Interviewer: The surface this binder covers is mostly helical, and belongs to a YbaB/EbfC DNA-binding family protein from Actinocatenispora.

The target sequence is: MEVAVTEEDPLSRIERTAKDTIARYQRFRAGTDGLTATATSPDNAVEVTVTPAGALRDLKLNPKAKQYPLDKLAATILAAAAAATTAASASYTDKAEEFLGPKLAGQVRQGLPTQLWKERP

The starting minibinder, 89 residues long, is: SNGVSPKDAVKELKKRLKSSSGEKRRIIKKMIKAAKSGDKKLINEAYNAVKAISSPKHAFYLELFQIMAKNPDNMPLAMVVLLLVLLSQ

In silico complex, binder last:
């Protein structure tokens, strides 16, 4: 079997692969810009909106929240934030798989807070 | 990462080394060392050297490099991404 490889062929393919990966990453970043999710406590006392990384973007305390003991209110906010982060992170990883493919998407997921995506493989 | 091996990346870097001079040549030498060894310290040094001369328009390139570099399987392609930044300067 004859393999005729010019010094130009590997360069063009590798550069093209790199440029294609960059283009897909840019689309992924555009498609996830501003991505958030909102979770509401079961009794509608608390609504929490977060980013995929878990950064708090909005917190609404409806009038029923005034009836909570402070420790219950704190626990309710944390539970809603966790649920919202899980949803936002899931949307983020879905888009990562769509644009970047499963391998690179897995690495992007590793960049999120470890507690939210760290499931057994 | 679709079939870009460490040898492919080193071969690409060496080809560009032959046509380079000055600071670009020094940086490519750092990149070759990093690609051959896979050593995190050398990879970080090569990254910082390219970043230092890069323009803001390549921010996404450098961001992608850091993501890819976390996985050794993606390191060869990541080094090519870093080379593209260098060559555009």
């Amino acid at each position: 079997m004859e393999v005729a490889v010019t010094e130009e062929d590997p360069l063009s393919r590798i550069e093209r692969t790199a440029k294609d990966t960059i283009a897909r990453y840019q689309r992924f970043r555009a498609g996830t810009d501003g991505l958030t999710a909102t979770a509401t406590s079961p009794d509608n006392a608390v609504e929490v909106t977060v980013t995929p990384a878990g950064a708090l973007r909005d917190l609404k305390l409806n009038p029923k929240a005034k009836q909570y003991p402070l420790d219950k209110l704190a626990a309710t906010i944390l539970a809603a934030a966790a649920a919202a982060t899980t949803a936002a992170s899931a949307s983020y990883t879905d888009k990562a798989e769509e644009f970047l493919g499963p391998k690179l998407a897995g690495q992007v997921r590793q960049g999120l807070p470890t507690q939210l995506w760290k499931e057994r493989p | 990462s679709n079939g870009v091996s460490p040898k492919d990346a080193v071969k690409e870097l060496k080809k560009r080394l032959k046509s380079s001079s000055g600071e670009k040549r020094r940086i490519i030498k750092k990149m070759i060392k990093a690609a051959k060894s896979g050593d995190k310290k050398l990879i970080n040094e090569a990254y910082n050297a390219v970043k230092a001369i890069s323009s803001p328009k390549h921010a996404f390139y450098l961001e992608l490099f850091q993501i890819m570099a976390k996985n050794p399987d993606n390191m060869p392609l990541a080094m090519v991404v870093l080379l593209l930044v260098l060559l555009s300067q």

How do they meet?

Designer: The binder's fourth and fifth helices cover a largely nonpolar strip formed by target Ile14, Ala18, Thr21, Ile22 and Tyr25, and reach a second patch around target Gln107. Its first helix lies by target Leu11 and Glu15. All the structures and binding outcomes here are computed predictions, not measurements.

Interviewer: Each step alters the best binder so far, the parent sequence. Do Glu63Trp and Asp73Tyr undermine what it already does well?

Designer: Yes, they are predicted to undermine it. Binder Glu63 hydrogen-bonds to target Tyr25 and forms a salt bridge with target Arg29, while binder Asp73 pairs with target Lys103. Neutral aromatics cannot keep those charge pairs, which may explain the loss, though the variant has no reliable modelled position.

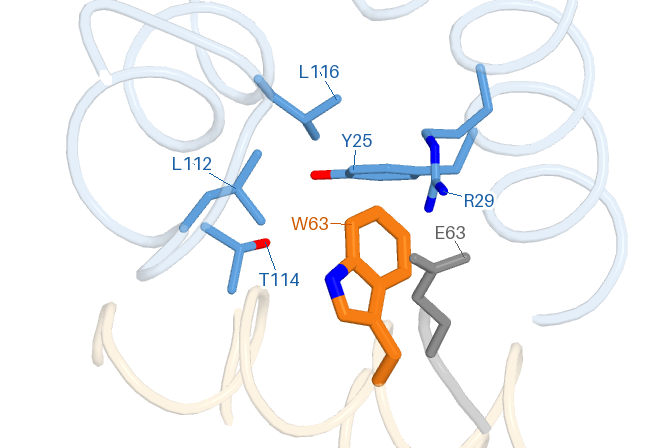
Glu63Trp near target Tyr25 and Arg29, with the old side chain gray, the new one orange and target residues blue. In every panel, a dashed line is a polar contact in that particular model; the text goes by what most predictions agree on, which may be fewer bonds.

Interviewer: Hypothetically, would Asp8Phe, Leu64Ala and Lys70Thr make binding worse or better?

Designer: Far worse, by prediction. Binder Leu64 nestles among target Thr21, Ile22 and Tyr25, and alanine probably leaves a hollow there. Binder Asp8 rests on target Ile14 and binder Lys70 only grazes the surface, but either change could share the blame.

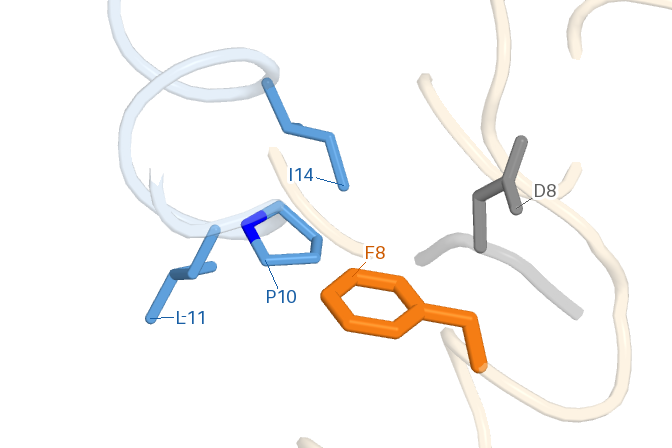
Asp8Phe beside target Pro10, Leu11 and Ile14.

Interviewer: What would you expect Ser1Trp, Leu64Tyr and Val81Ile to do to binding strength?

Designer: Probably weaken it. Binder Ser1 has no lasting contact, but Leu64 and Val81 both press on target Ile22. Enlarging both may crowd that spot, and tyrosine brings a hydroxyl into greasy surroundings. That is inference, since the variant's placement is uncertain.

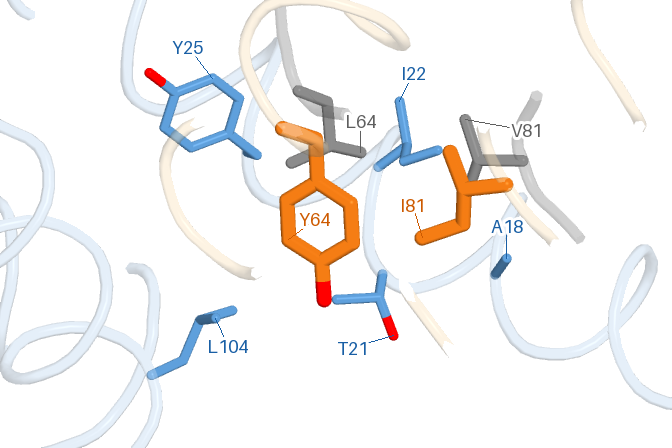
Leu64Tyr and Val81Ile around target Ala18, Thr21, Ile22 and Tyr25.

Interviewer: Should the variant with Leu64Gly and Leu77Asn be considered a downgrade?

Designer: Yes, a large predicted downgrade. Binder Leu77 covers target Thr17 and Ala18, next to the patch under binder Leu64, so two neighbouring hydrophobic side chains go at once. Glycine and asparagine also favor helices less than leucine does.

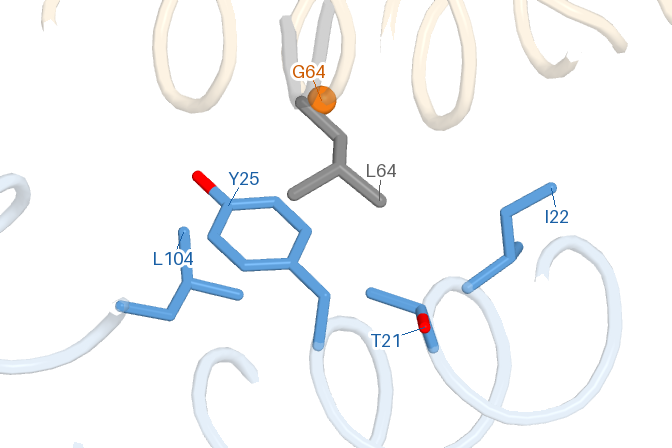
Leu64Gly, laid onto the parent's pose, facing target Thr21, Ile22 and Tyr25.

Interviewer: I need a binder at least as good as the parent sequence. Do Asn2Gln, Leu64Lys and Val81Ala clear that bar?

Designer: No, the prediction falls far short. Binder Asn2 hardly reaches the target, so the other changes are likelier causes. Lysine would put a charge into the nonpolar strip, while alanine would withdraw packing from target Ile22.

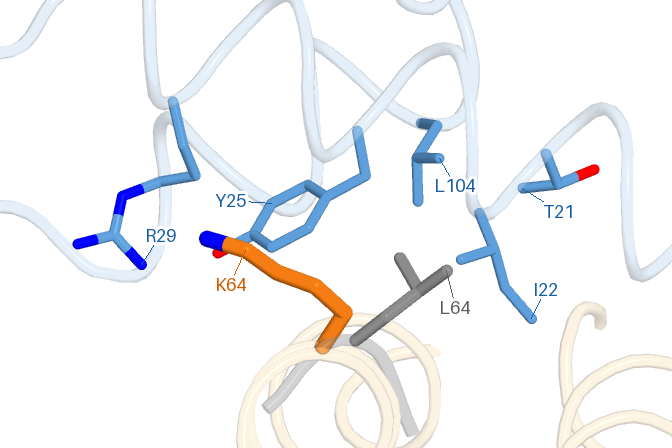
Leu64Lys, laid onto the parent's pose, near target Ile22, Tyr25 and Arg29.

Interviewer: If Asn74Phe and Leu84Ile were adopted, would they be worth keeping?

Designer: Yes, predicted binding improves, and both enter the parent sequence. Binder position 74 trades a hydrogen bond to target Gln107 for a ring lying against target Lys103 and Leu104. Binder position 84 keeps target Ala18 and Lys19 but shifts from Glu15 to Ile22. The added nonpolar packing may outweigh what is lost, including binder Ile67's backbone hydrogen bond to target Gln107, though neither change can be credited alone.

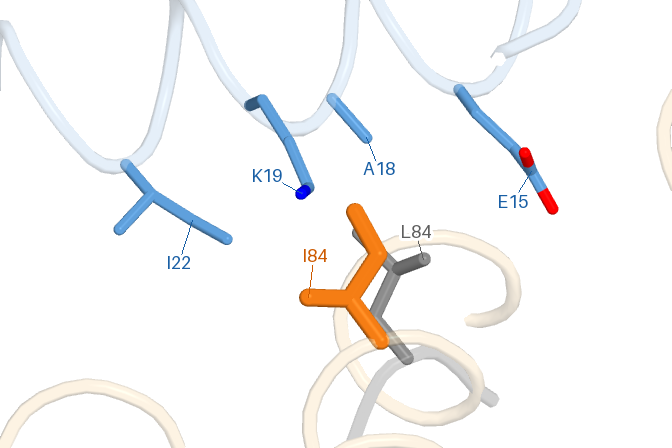
Leu84Ile among target Glu15, Ala18, Lys19 and Ile22.

Interviewer: Do Leu64Glu and Ile67Met undermine what this new parent does well?

Designer: Yes, severely, according to the prediction. Glutamate at binder position 64 would probably have to shed water to sit against target Ile22, which is costly for a charge. Methionine may also fit less snugly where binder Ile67 meets target Tyr25, Gln107 and Val108.

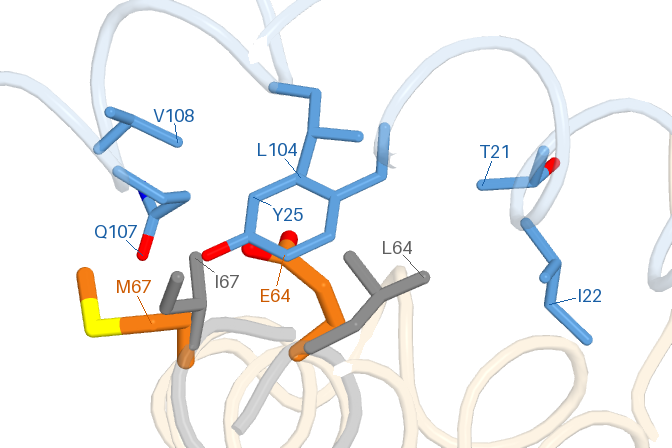
Leu64Glu and Ile67Met, laid onto the parent's pose, by target Ile22, Tyr25, Gln107 and Val108.

Interviewer: Would Ile84Met with Leu87Glu make the binder worse or better?

Designer: Neither, in the prediction, so the parent sequence stays. Binder Met84 lets go of target Ala18 but still covers Lys19 and Ile22, which seems sufficient. Binder position 87 makes no consistent contact with either side chain.

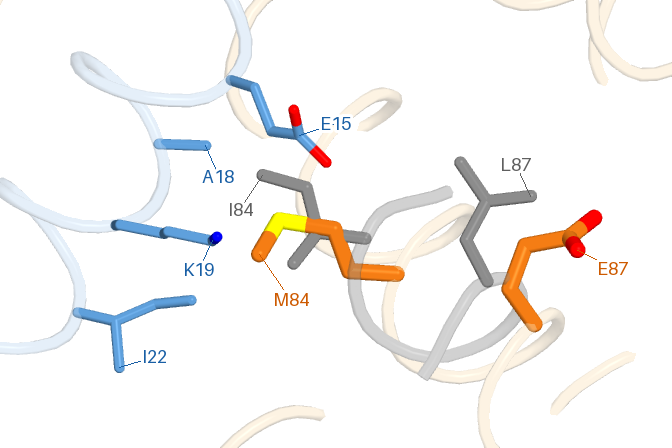
Ile84Met and Leu87Glu with target Glu15, Ala18, Lys19 and Ile22.

Interviewer: What, if anything, should Ile67Asp do to binding strength?

Designer: I expect it to weaken binding greatly, and here a single change is responsible. Binder Ile67 spans two target helices, touching Tyr25 on one and Gln107 and Val108 on the other. A short, charged aspartate is presumably a poor filler for that junction, and no dependable bound arrangement emerges.

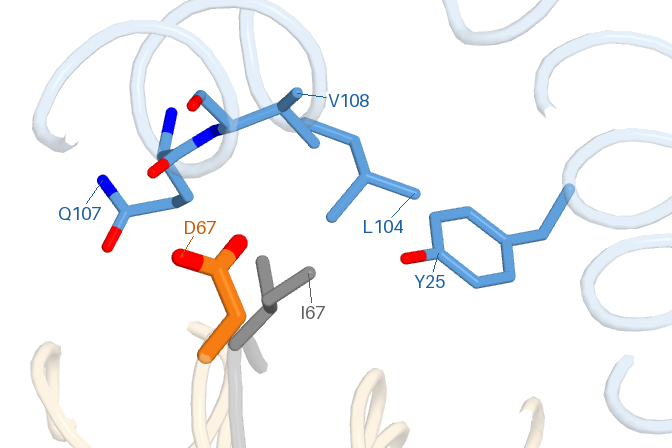
Ile67Asp, laid onto the parent's pose, amid target Tyr25, Leu104, Gln107 and Val108.

Interviewer: Is Val81Met a downgrade from the parent sequence?

Designer: No, it is predicted to be a lateral move, and is not kept. Binder position 81 switches from target Ile22 to Ala18, while binder Ile84 loses contact with both. The longer side chain seems to redistribute packing without adding to it.

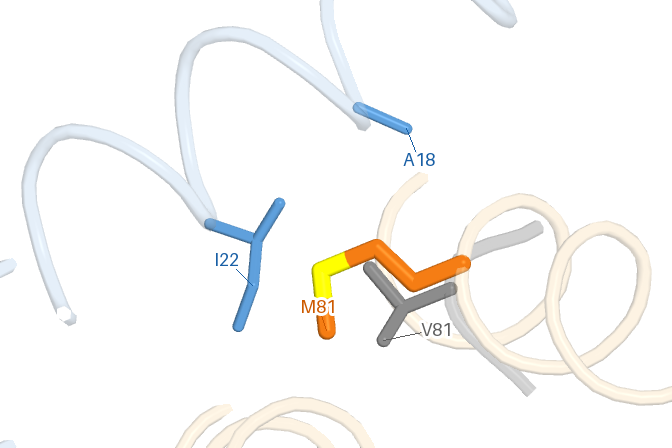
Val81Met next to target Ala18 and Ile22.

Interviewer: Does Phe60Leu at least match the parent sequence?

Designer: Yes, it is predicted to surpass it, and is carried forward. In the parent, binder Phe60 lies against target Tyr25 and Gln26, whereas leucine leans on target Arg29. A smaller aliphatic side chain may settle more easily along the arginine's carbon stem, although the contacts alone do not establish why it helps.

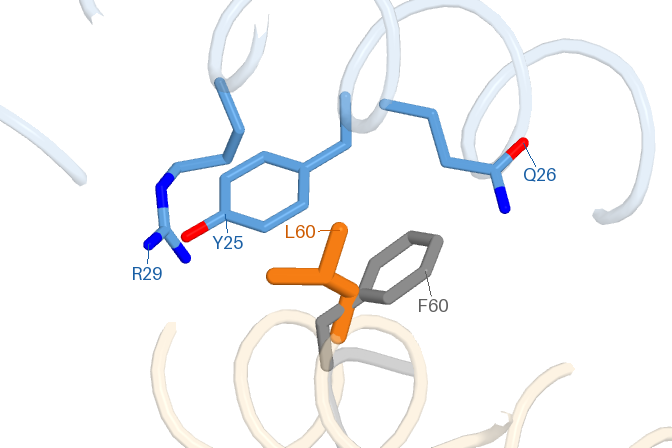
Phe60Leu alongside target Tyr25, Gln26 and Arg29.

Interviewer: Would Asn2Glu, Asp8Met and Ile84Arg be worth keeping?

Designer: Not especially; computed binding barely moves, so they are left out. Binder Glu2 gains a salt bridge to target Arg24, and binder Met8 reaches target Pro10 as well as Ile14. However, binder Arg84 gives up target Ala18 and Ile22 and puts a positive charge near target Lys19. Gains and losses may cancel.

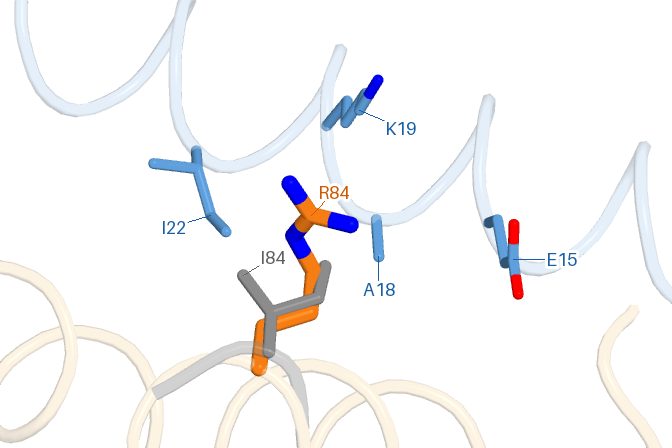
Ile84Arg opposite target Glu15, Ala18, Lys19 and Ile22.

Interviewer: Does Lys11Ala undermine the parent sequence?

Designer: No, it keeps pace in the prediction, without replacing the parent. Lysine and alanine at this binder position both just brush target Leu11, so shortening the side chain appears to sacrifice little.

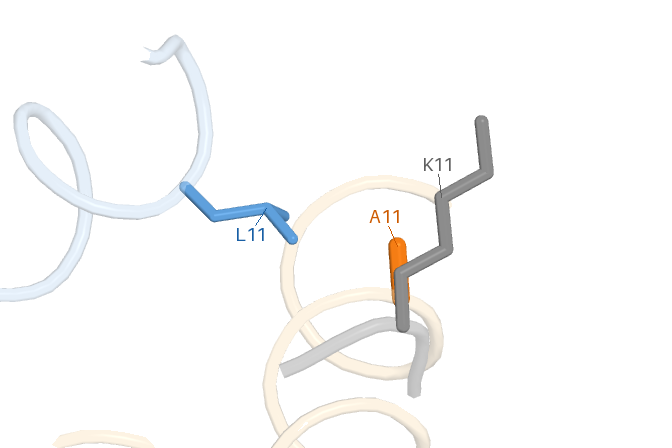
Binder change Lys11Ala near target Leu11.

Interviewer: Suppose Val4Phe, Glu63Phe and Leu64Tyr come together. Worse or better?

Designer: Much worse, as modelled, with no trustworthy placement on the target. Binder Glu63's polar links to target Tyr25 and Arg29 become impossible, and adjacent rings at binder positions 63 and 64 may crowd that tyrosine. Replacing binder Val4 could also disturb packing at target Ile14.

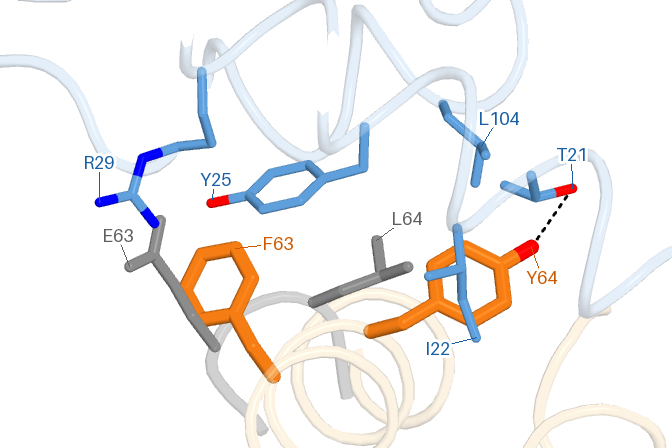
Leu64Tyr and Glu63Phe by target Thr21, Ile22, Tyr25 and Arg29.

Interviewer: Should Glu12Leu, Tyr61Ala and Ile84Thr count as a downgrade?

Designer: No, they are a predicted upgrade, and all three join the parent sequence. Binder Leu12 keeps glutamate's contacts with target Leu11 and Glu15, but removes a negative charge beside Glu15, plausibly easing repulsion. Binder Ala61 still touches target Ile22, and binder Thr84 retains target Lys19 and Ile22 while losing Ala18. Binder Leu60 now also reaches target Tyr25 and Gln26, perhaps because its neighbour is smaller. The individual contributions cannot be separated.

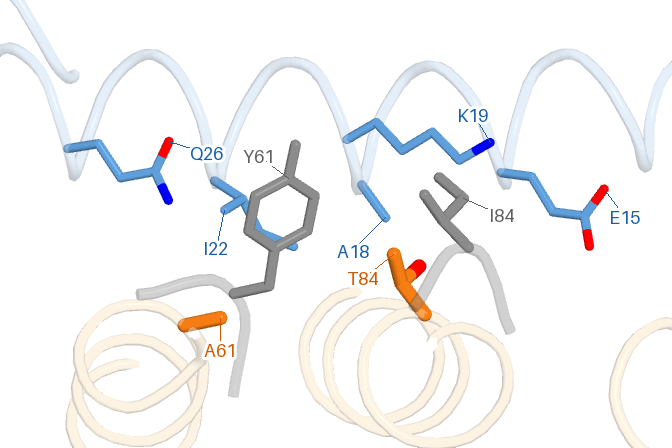
Ile84Thr and Tyr61Ala with target Ala18, Lys19, Ile22 and Gln26.

Interviewer: With that parent as the bar, do Tyr47Met, Glu63Met and Asn71Leu clear it?

Designer: They are predicted to match it, so the parent stands. Binder Met63 rests on target Arg29, without the salt bridge or the hydrogen bond to target Tyr25. Binder Leu71 loses a hydrogen bond to target Gln107 but spreads onto Lys103 and Leu104, which may compensate. Binder position 47 stays out of steady contact.

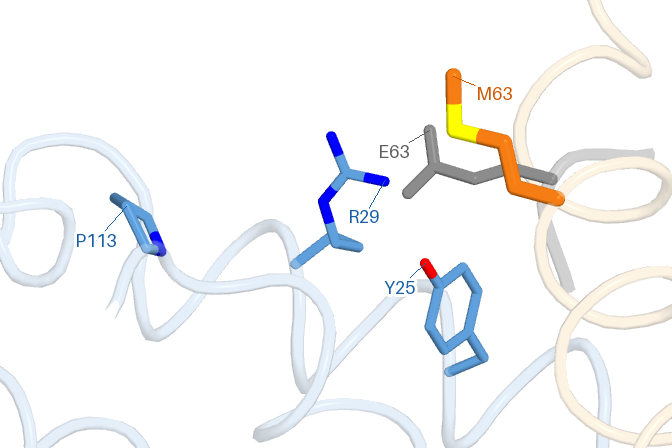
Glu63Met near target Tyr25, Arg29 and Pro113.

Interviewer: If Lys11His and Asn48Asp were adopted, would they earn their place?

Designer: Not really; predicted binding hardly changes, and they are not retained. In this parent, binder Lys11 rests against target Leu11, and histidine does the same. Binder position 48 has no regular partner on the target before or after.

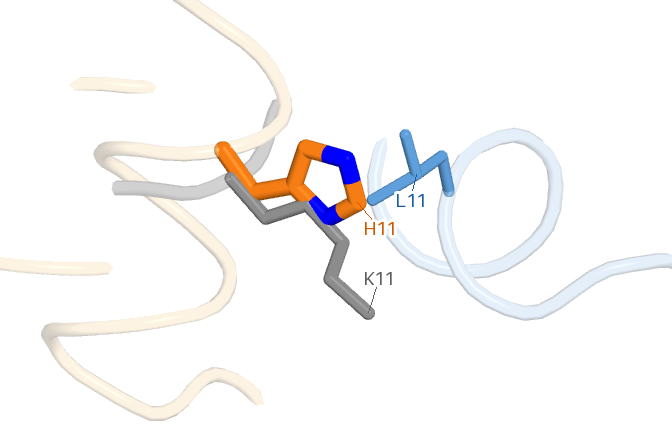
Binder change Lys11His beside target Leu11.

Interviewer: Which design ranks highest overall?

Designer: The one carrying Glu12Leu, Phe60Leu, Tyr61Ala, Asn74Phe and Leu84Thr relative to the start. It is predicted to bind far better than the starting design, with a confidently modelled interface.

Its sequence is: SNGVSPKDAVKLLKKRLKSSSGEKRRIIKKMIKAAKSGDKKLINEAYNAVKAISSPKHALALELFQIMAKNPDFMPLAMVVLLTVLLSQ

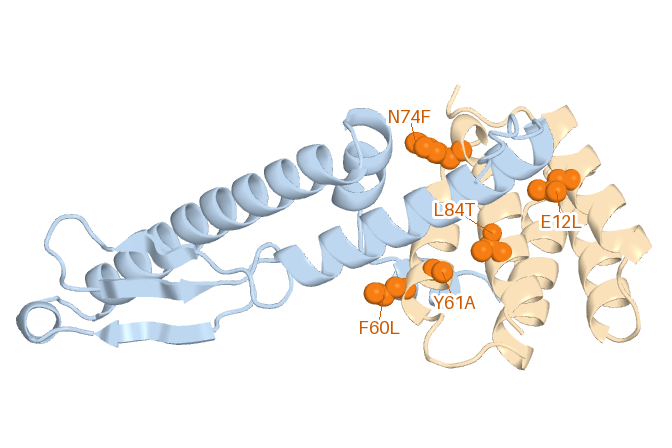
The whole final complex, with the target pale blue, the binder pale orange and side chains that differ from the start as orange spheres.

Interviewer: What does this target want from a binder?

Designer: The predictions favor an aliphatic centre, with binder Leu64 against target Thr21, Ile22, Tyr25 and Leu104, and binder Ile67 linking target Tyr25 to Gln107 and Val108. Aspartate at 67 is very damaging by itself. Every variant replacing Leu64 fares worse, though each carries other changes too. Binder Leu77, Val80 and Val81 extend the nonpolar cover around target Ala18.

Around that centre, the predictions prefer leucine to phenylalanine at binder position 60. As parts of combined changes, they also favor binder Phe74 against target Leu104, a small residue at binder position 61, and uncharged binder Leu12 beside target Glu15. Binder Glu63 suits target Tyr25 and Arg29: methionine is tolerated there in combination, while both variants with aromatics lose ground. Binder positions 11 and 84 accept varied side chains. Above all, the predictions argue against charge at binder positions 64 and 67, and against shrinking Leu64 or swapping it for a ring.